A leucine exposed on a helix of the VRR-NUC domain-containing protein from the Terrabacteria group marked the site examined here. A glutamine lay one turn before it, and other helical residues added acidic, basic and nonpolar side chains nearby.

Target sequence: MTNTIPSEEIEQINFVQYLSLKGIDFWHTPNSTFSKHWSVKTRNKRLGVQAGIPDLFLILEGKLHGIEMKRTKGGILSASQKEWLDKLEKANIPTYVAKGCDEAVSYVENILKKI

Starting nanobody (VHH) sequence: DVQLVESGGGLVQPGGSLRLSCAASGFTLSDYMVGWFRQAPGKEREFIGAIQWSTGSRWYAYSEKGRFTISRDNSKNTLYLQMNSLRPEDTAVYYCAAVKVSPDGYDYEKYWGQGTLVTVSS

This is the structural model for those sequences.
């Protein structure tokens, strides 16, 4: 068995499994397109896909939180990601950049401890 | 055919210890996020903690005070909850649950056990 550092996608899958286990409401917002097909890329843009929007939004104790998922090592925020995090914070929507599933889970558990 | 079965519940004195087991049958727990919950009479179900089976990473509800430990035995396809320093407030039905994104990626495979009763009498 090879043992490699999990991708952002794997970390996100693990985190959504945790969220599902806990029964926490969440969704993923598409924030990039990977297609050799221009029609898919164009359709996504027409539907309002925005580069840099956080990967996940959660409802915790009646409040919305944005979570940007990164690998445990080497994750770097793009300019568009930084802009969206700032916009959301100015709109009183807390955000968090999680380096792997462990950090994302810790963020959620820390929020839930605050009555 | 597919199920989670909790065992090890019973009556215990305050200050005592119990180890609960949750055995999966009809499937393996590989790739599942697996956790413990409890529900006291008249209360909502409460998260205790979880383990990601493949990595062994564990997380506990912040309200948990370090008396409970989650572990697994992969060879027995079994999750454990070690409960120490038990108090009457720990009286509840204890459940295990497992969640995985399905192999086709279109759904979540979710299983709940039937529960095992733990009674801590003062």
């Amino acid at each position: 068995m090879t043992n490699t550092i999990p991708s952002e996608e794997i970390e996100q899958i693990n985190f959504v499994q945790y969220l599902s286990l806990k029964g926490i409401d969440f969704w993923h917002t598409p924030n990039s397109t990977f297609s050799k097909h221009w029609s898919v890329k164009t359709r996504n843009k027409r539907l309002g896909v925005q580069a840099g929007i956080p990967d996940l939004f959660l409802i915790l104790e009646g409040k919305l939180h944005g979570i940007e998922m990164k690998r445990t090592k080497g994750g770097i925020l793009s300019a568009s990601q930084k802009e969206w995090l700032d916009k959301l914070e100015k709109a009183n929507i807390p955000t968090y950049v999680a380096k792997g599933c462990d950090e994302a889970v810790s963020y959620v558990e820390n929020i839930l401890k605050k009555i | 055919d597919v199920q989670l079965v909790e065992s090890g519940g019973g009556l215990v004195q305050p200050g005592g210890s119990l180890r609960l087991s949750c055995a999966a049958s009809g499937f393996t727990l590989s790739d599942y996020m697996v956790g413990w919950f409890r529900q006291a009479p008249g209360k909502e179900r409460e998260f205790i903690g979880a383990i990601q089976w493949s990595t062994g990473s564990r997380w506990y509800a912040y309200s948990e005070k370090g008396r409970f430990t989650i572990s697994r035995d992969n060879s027995k396809n079994t999750l454990y909850l070690q409960m120490n320093s038990l108090r009457p407030e720990d009286t509840a039905v204890y459940y295990c649950a497992a969640v995985k994104v399905s192999p086709d990626g279109y759904d979540y495979e979710k299983y709940w056990g039937q529960g095992t009763l733990v009674t801590v009498s003062s």

Binding was never measured; all structures and outcomes were computed predictions. Numbering is sequential along each chain rather than by an antibody scheme.

In the starting model, binder Met33, Phe37 and Val99 surrounded that leucine, target Leu21, while binder Trp59 lay against target Cys101, Asp102 and Val105. A script made each candidate by introducing replacements into the parent, the best design up to that point.

## Candidate 1

M33Y+W59K came out behind the parent in the prediction. Binder Met33 in CDR1 had rested against target Gln17, Tyr18 and Leu21, and Trp59 in CDR2 had hydrogen-bonded to target Asp102. The candidate could not be placed reliably. Crowding by tyrosine or loss of the broad indole ring may have been responsible.

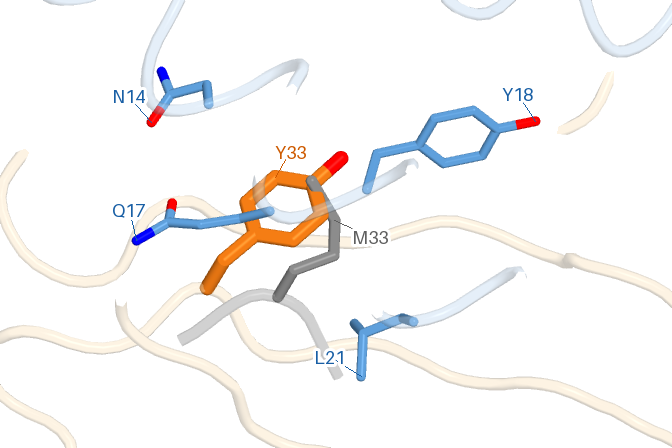
M33Y, with the old side chain gray, the new one orange and target Asn14, Gln17, Tyr18 and Leu21 blue. Only one of the repeated predictions is pictured each time, with dashes for its possible hydrogen bonds; the description keeps to bonds found in a majority of the models.

## Candidate 2

With V34L+Y106S, predicted binding was stronger, and this candidate became the parent. Binder position 34 in CDR1 only grazed target Leu21 before and after, and position 106 in CDR3 had no persistent partner. Elsewhere, binder Gln52 gained a hydrogen bond to target Gln17 and Trp59 reached target Asn14, while binder Val101 lost its backbone bond to Gln17. The benefit was probably indirect.

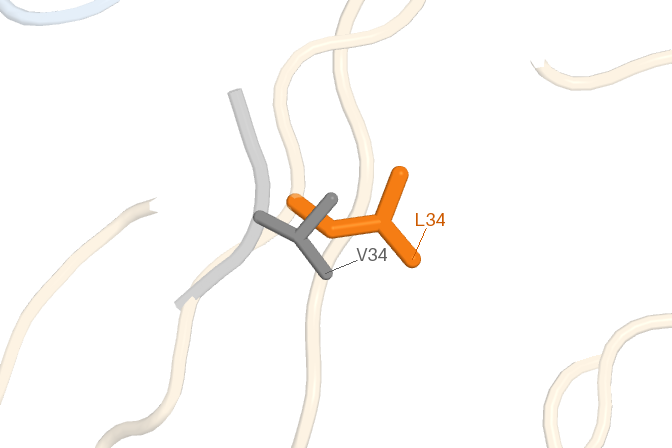
V34L, with no target residue near enough to be drawn.

## Candidate 3

Y32R+G35A+V99Y was expected to be a much weaker binder. In the parent, Val99 of CDR3 lay against target Leu21, while Tyr32 and Gly35 of CDR1 only brushed target Gln17 and Leu21, respectively. No dependable complex emerged. Enlarging positions 35 and 99 plausibly left too little room for the leucine.

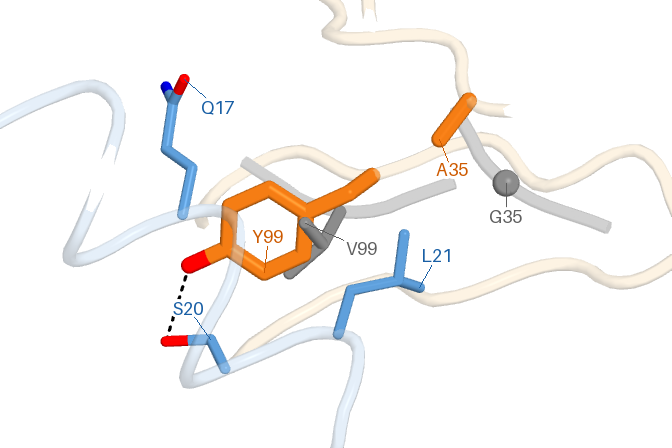
V99Y and G35A beside target Gln17, Ser20 and Leu21.

## Candidate 4

W59F+A97V+V99Y fell far behind in the prediction, with its placement unresolved. Phenylalanine lacks the ring NH with which binder Trp59 could bond to target Asp102. Binder Ala97 had been at the fringe of target Leu21 and Val99 directly against it, so added bulk there may also have hurt.

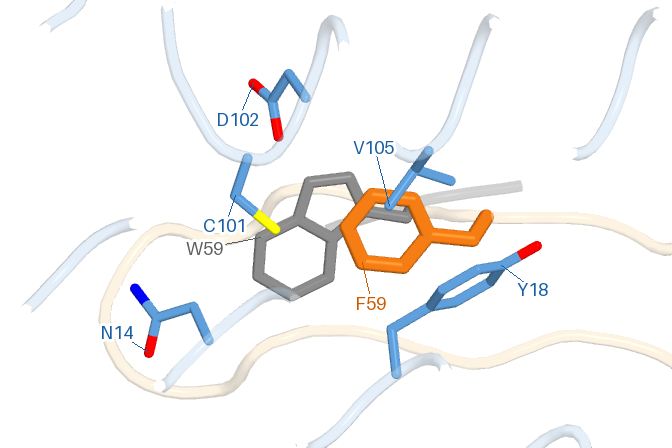
W59F among target Asn14, Tyr18, Cys101, Asp102 and Val105.

## Candidate 5

D31E+Y32R+Q52N left predicted binding essentially unchanged, and the parent was retained. Binder Glu31 preserved the backbone hydrogen bond to target Gln17, and Arg32 stayed peripheral. Whereas binder Gln52 had bonded to target Asn14 and Gln17, the shorter Asn52 bonded to target Asp102, as did binder Thr55 and Ser57. Packing lost by binder Met33 and Phe47 may have offset this new polar network.

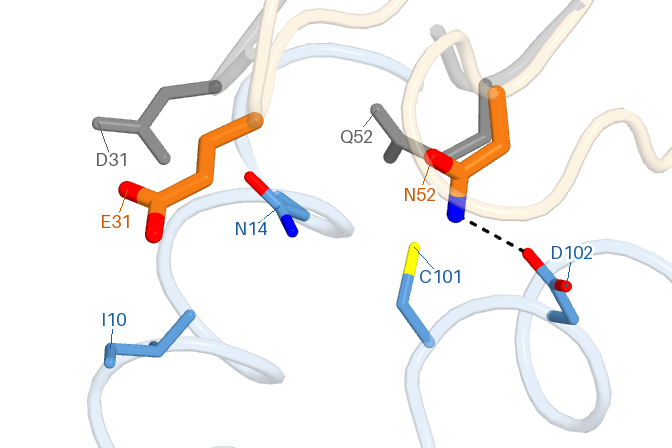
Q52N and D31E near target Ile10, Asn14, Cys101 and Asp102, with the old binder overlaid on the new pose.

## Candidate 6

Predicted binding was much weaker for D31Q+M33D+W59N, which gave no trustworthy arrangement. Binder Asp31 had used a backbone bond, which glutamine could in principle keep. Binder Met33 and Trp59, however, had covered target residues including Tyr18, Leu21 and Val105, a largely nonpolar surface that short polar side chains probably suited poorly.

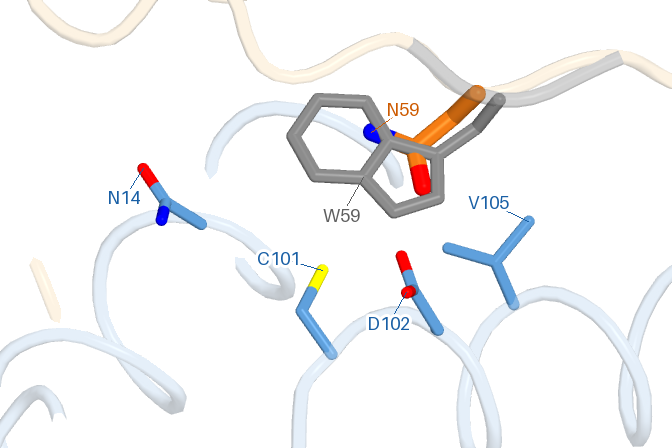
W59N overlaid on the parent's pose, with target Asn14, Cys101, Asp102 and Val105.

## Candidate 7

Y32N+S57D+R58T came out ahead in the prediction and was carried forward. Binder position 32 remained marginal to target Gln17, position 58 remained marginal to target Asp102, and position 57 formed no lasting contact. The visible gain was that binder Tyr108 now leaned on target Gln17. The replaced residues' own contacts did not explain the improvement.

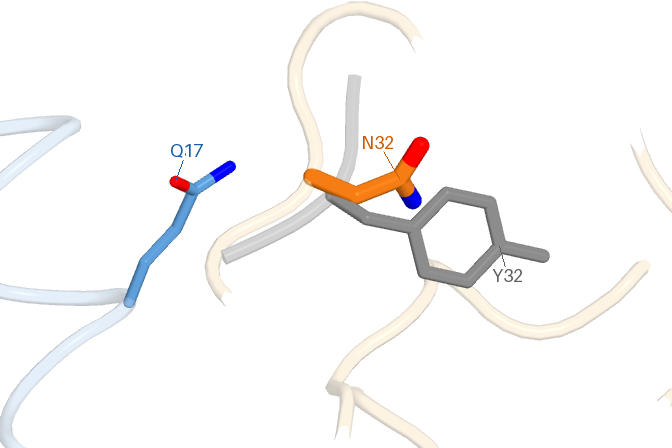
Y32N next to target Gln17.

## Candidate 8

T55S+V101I+K110Q was expected to be a stronger binder and became the parent. In CDR3, Lys110 had lain against target Leu21 and hydrogen-bonded to its backbone; Gln110 gave up the packing but bonded to the backbones of both Ser20 and Leu21. An amide may suit the exposed backbone at this helix end. Binder positions 55 and 101 had no stable contacts before or after, although indirect contributions remained possible.

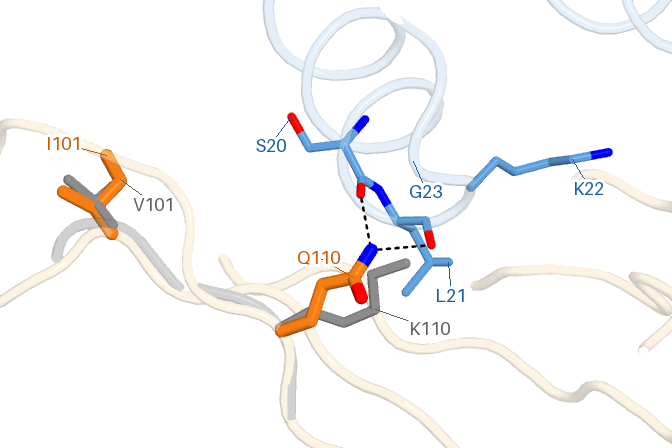
K110Q and V101I with target Ser20, Leu21, Lys22 and Gly23.

## Candidate 9

N32Y+G105L+Q110K weakened predicted binding. Binder Tyr32 only skimmed target Gln17, and Leu105 found no regular partner. Lys110 kept the bonds to the target Ser20 and Leu21 backbones, but binder Val99 drew away from Ser20 and Tyr108 from Gln17, suggesting a less snug CDR3.

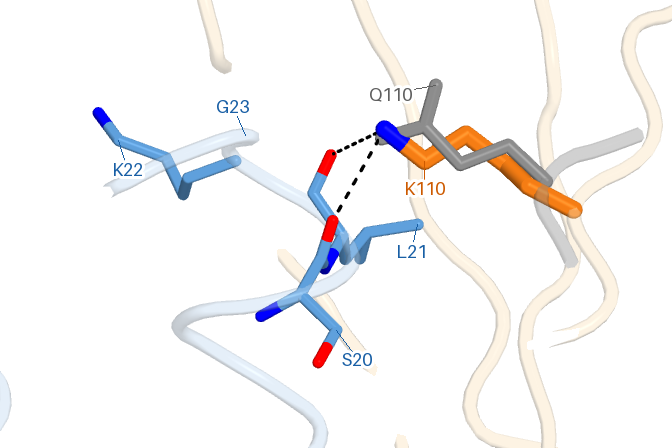
Q110K beside target Ser20, Leu21, Lys22 and Gly23.

## Candidate 10

The prediction put D31M+Y108P behind the parent. Binder Met31 maintained the backbone bond to target Gln17. The ring of binder Tyr108 had spanned target Val16, Gln17 and Ser20, whereas proline scarcely reached Ser20. Losing that cover was the likelier cause, despite new packing by binder Met33 and Ile101.

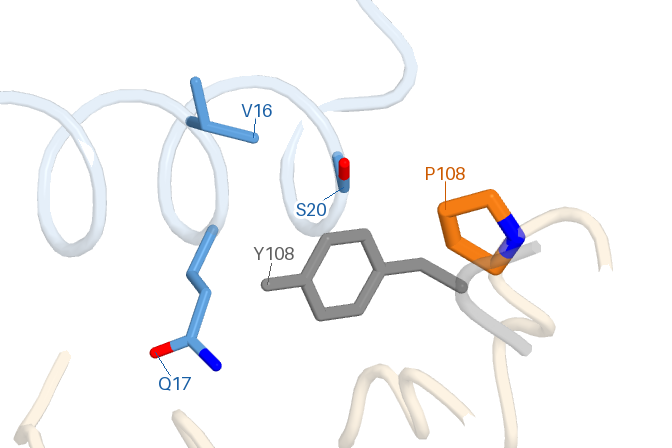
Y108P facing target Val16, Gln17 and Ser20.

## Candidate 11

For D31G+G35Q+V99Y, predicted binding was far weaker. The parent had Val99 against target Ser20 and Leu21, with Gly35 close to the leucine, but the candidate's position was uncertain. Larger residues probably crowded this spot, and glycine at binder position 31 may have loosened the backbone that bonded to target Gln17.

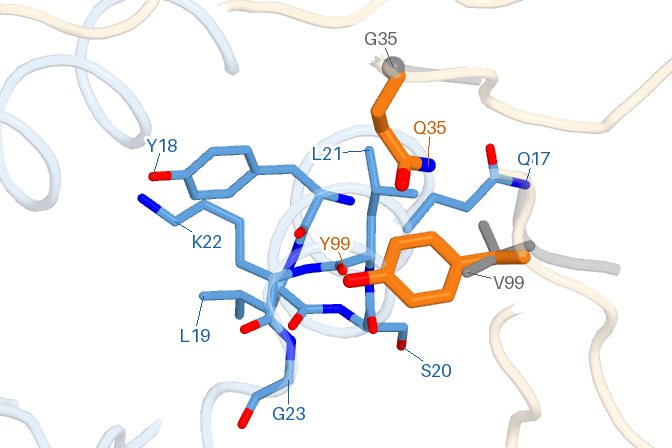
V99Y and G35Q overlaid on the parent's pose, with target residues Gln17 through Gly23.

## Candidate 12

D31P+A98I+Y108N was expected to be a weaker binder. Even proline at binder position 31 kept the backbone bond to target Gln17, and position 98 stayed at the edge of target Leu21. Binder Asn108 lost the tyrosine's packing along the helix, and Gln110 lost its bond to target Ser20. This again suggested a need for a broad side chain at 108.

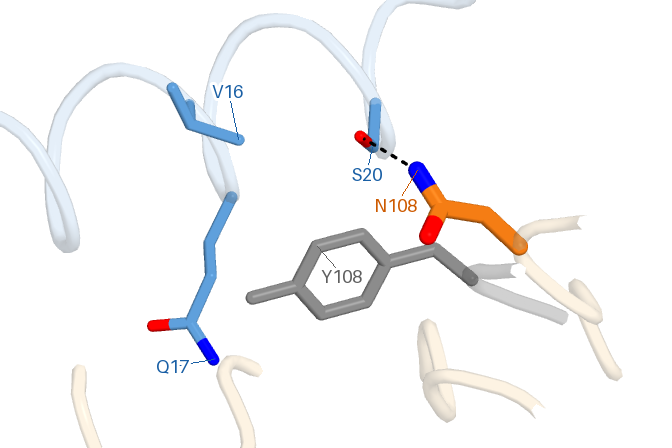
Y108N facing target Val16, Gln17 and Ser20.

## Candidate 13

L34D+V99L+Q110L came out behind in the prediction. Binder Leu99 met target Gln17 and Ser20 instead of Ser20 and Leu21, while Leu110 touched Leu21 without glutamine's hydrogen bonds. Binder Asn32 bonded to Gln17 in place of Asp31, and Tyr108 left target Val16. Binder Asp34 hardly met the target, but put a charge where nanobodies usually bury a nonpolar residue. Any of these changes could have contributed.

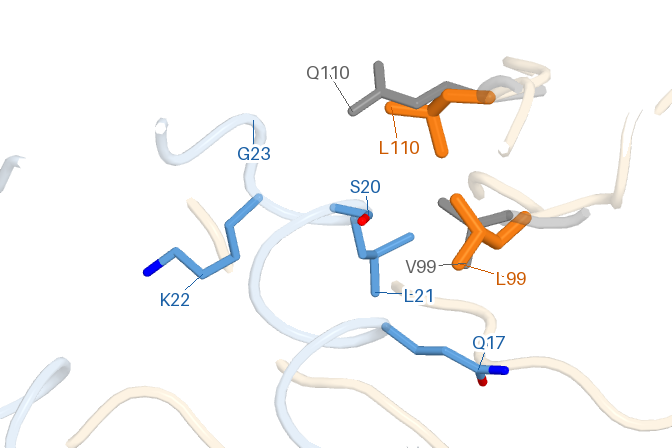
V99L and Q110L with target Gln17 and Ser20 through Gly23.

## Candidate 14

Q52S+V99Y+Y108H made predicted binding much weaker and yielded no credible complex. Serine was probably too short to bridge target Asn14 and Gln17 as binder Gln52 had, and histidine offered less surface than binder Tyr108. Every candidate carrying V99Y had fared very poorly, pointing to limited space beside target Leu21, though that replacement was never tested alone.

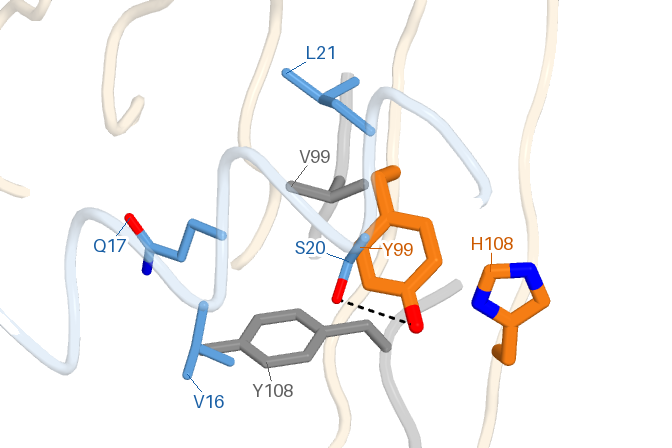
V99Y and Y108H near target Val16, Gln17, Ser20 and Leu21.

## Candidate 15

The prediction placed L34E+A50L+V99T far behind, without a well-defined binding mode. Binder Leu34 and Ala50 had bordered target Leu21, and Val99 had pressed against it. Threonine matches valine in size, so any cost at 99 more likely came from polarity. Charge at 34 or bulk at 50 could equally have mattered.

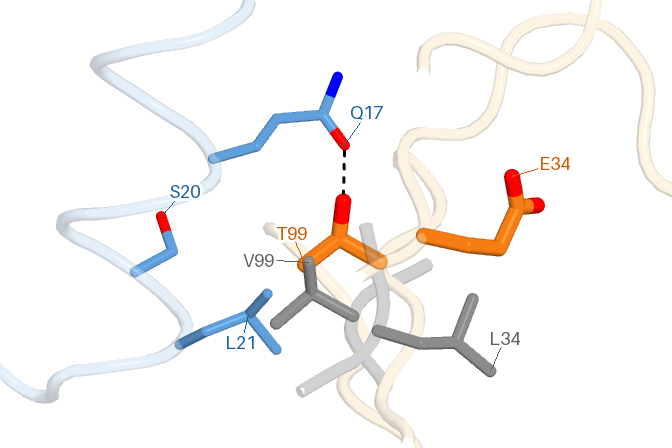
V99T and L34E with target Gln17, Ser20 and Leu21.

## Candidate 16

N32L+G35N+T58P was expected to be a far weaker binder. Binder Leu32 and Pro58 made no sustained contact, but Asn35 pressed on target Leu21, which glycine had only approached. The nanobody shifted, bringing its Gln110 and Trp112 against Leu21 and its Tyr108 against target Phe26, while its Asp31 and Gln52 lost their bonds to target Gln17. Filling the space at 35 may have pushed it out of register.

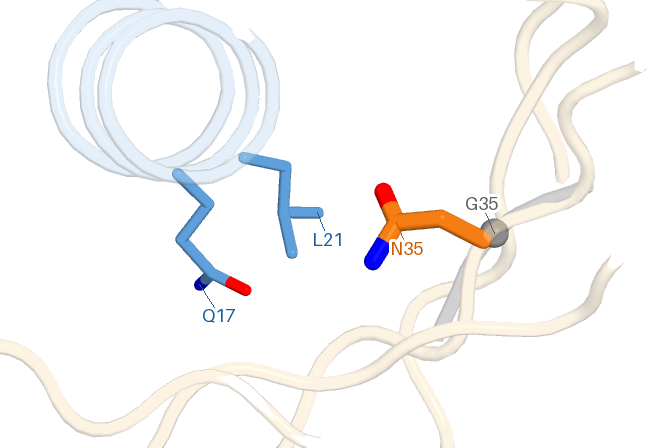
G35N near target Gln17 and Leu21, with the old binder overlaid on the new pose.

## Candidate 17

With N32Y+L34V+Q110K, all returns to starting residues, predicted binding was much weaker. Binder positions 32 and 34 stayed peripheral, and Lys110 retained the bonds to the target backbone. Binder Val99 traded target Ser20 for Gln17, which binder Tyr108 no longer covered. These modest rearrangements did not account for so large a decline.

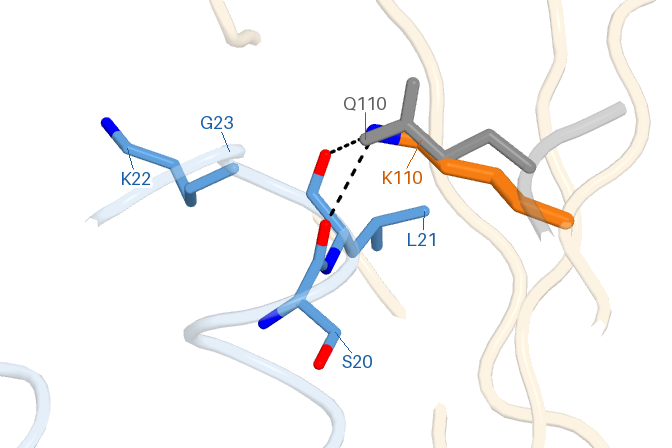
Q110K with target Ser20, Leu21, Lys22 and Gly23.

## Candidate 18

M33E+W59K+Q110L came out far behind in the prediction and could not be positioned with confidence. Charged residues replaced binder Met33, which had lain on target Asn14, Gln17 and Tyr18, and binder Trp59, which had reached target Cys101 and Val105. Burying those charges was probably costly, and a leucine side chain at 110 could not hydrogen-bond to the target backbone.

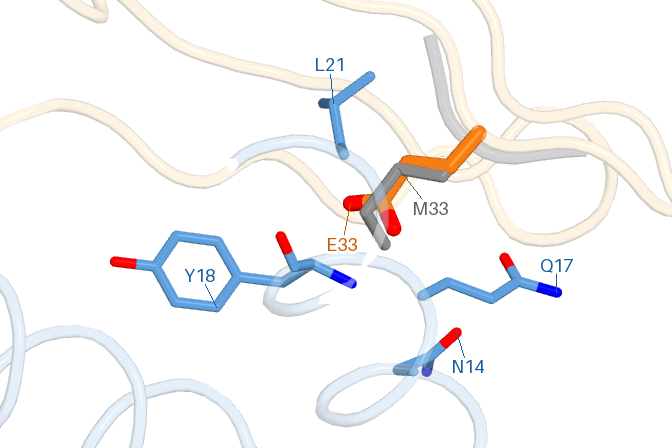
M33E overlaid on the parent's pose, with target Asn14, Gln17, Tyr18 and Leu21.

## Candidate 19

Predicted binding was weaker for T28S+S106T+Q110K. Binder positions 28 and 106 engaged the target consistently in neither design. Lys110 lay on target Leu21 and bonded to its backbone, but lacked glutamine's bond to Ser20. Because that bond survived in candidates 9 and 17, its loss could not be a general explanation for the results with lysine.

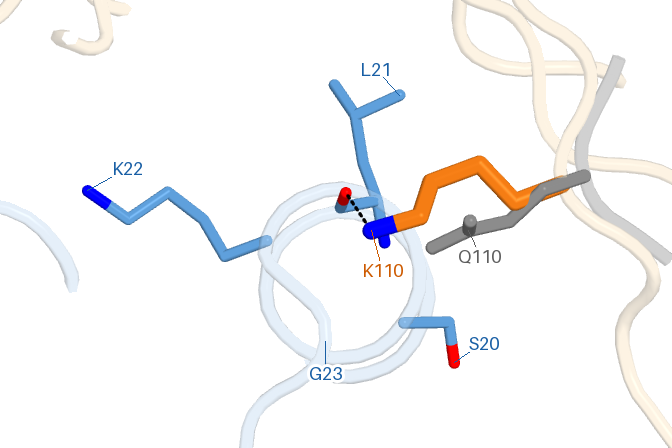
Q110K alongside target Ser20, Leu21, Lys22 and Gly23.

## Final design

Candidate 8 was the best overall, combining V34L+Y106S, Y32N+S57D+R58T and T55S+V101I+K110Q. Its predicted binding was much stronger than that of the starting nanobody, and its interface was modelled with moderate confidence.

Final sequence: DVQLVESGGGLVQPGGSLRLSCAASGFTLSDNMLGWFRQAPGKEREFIGAIQWSSGDTWYAYSEKGRFTISRDNSKNTLYLQMNSLRPEDTAVYYCAAVKISPDGSDYEQYWGQGTLVTVSS

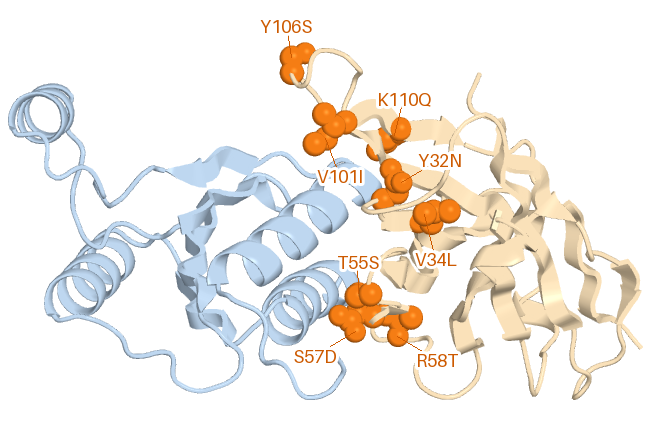
The final complex, with the target pale blue, the binder pale orange and side chains differing from the start as orange spheres.

## What the predictions favored

The predictions favored a nonpolar cradle with room for target Leu21, formed by binder Phe37, a compact Val99 and glycine at 35. Large, uncharged binder side chains covered the surrounding surface: Met33 on target Asn14, Gln17 and Tyr18; Trp59 on Asn14, Cys101, Asp102 and Val105; and Tyr108 on Val16, Gln17 and Ser20. Framework Phe47 and Tyr62 extended the interface to target Glu109 and Lys113, but, like Phe37, were never varied.

The favored polar contacts ran from binder Gln52 to target Asn14 and Gln17, and from binder Gln110 to the backbone of target Ser20 and Leu21. A candidate with Asn52 bonded to target Asp102 did about as well as its parent, and the backbone bond at binder position 31 persisted with several side chains. The retained Asn32 and Leu34 may have helped the binder indirectly.

The predictions disfavored candidates with added bulk at binder position 35 or 99, charge at 33, 34 or 59, smaller residues at 59 or 108, or lysine or leucine at 110. Since replacements always came in groups, each of these preferences remained an inference.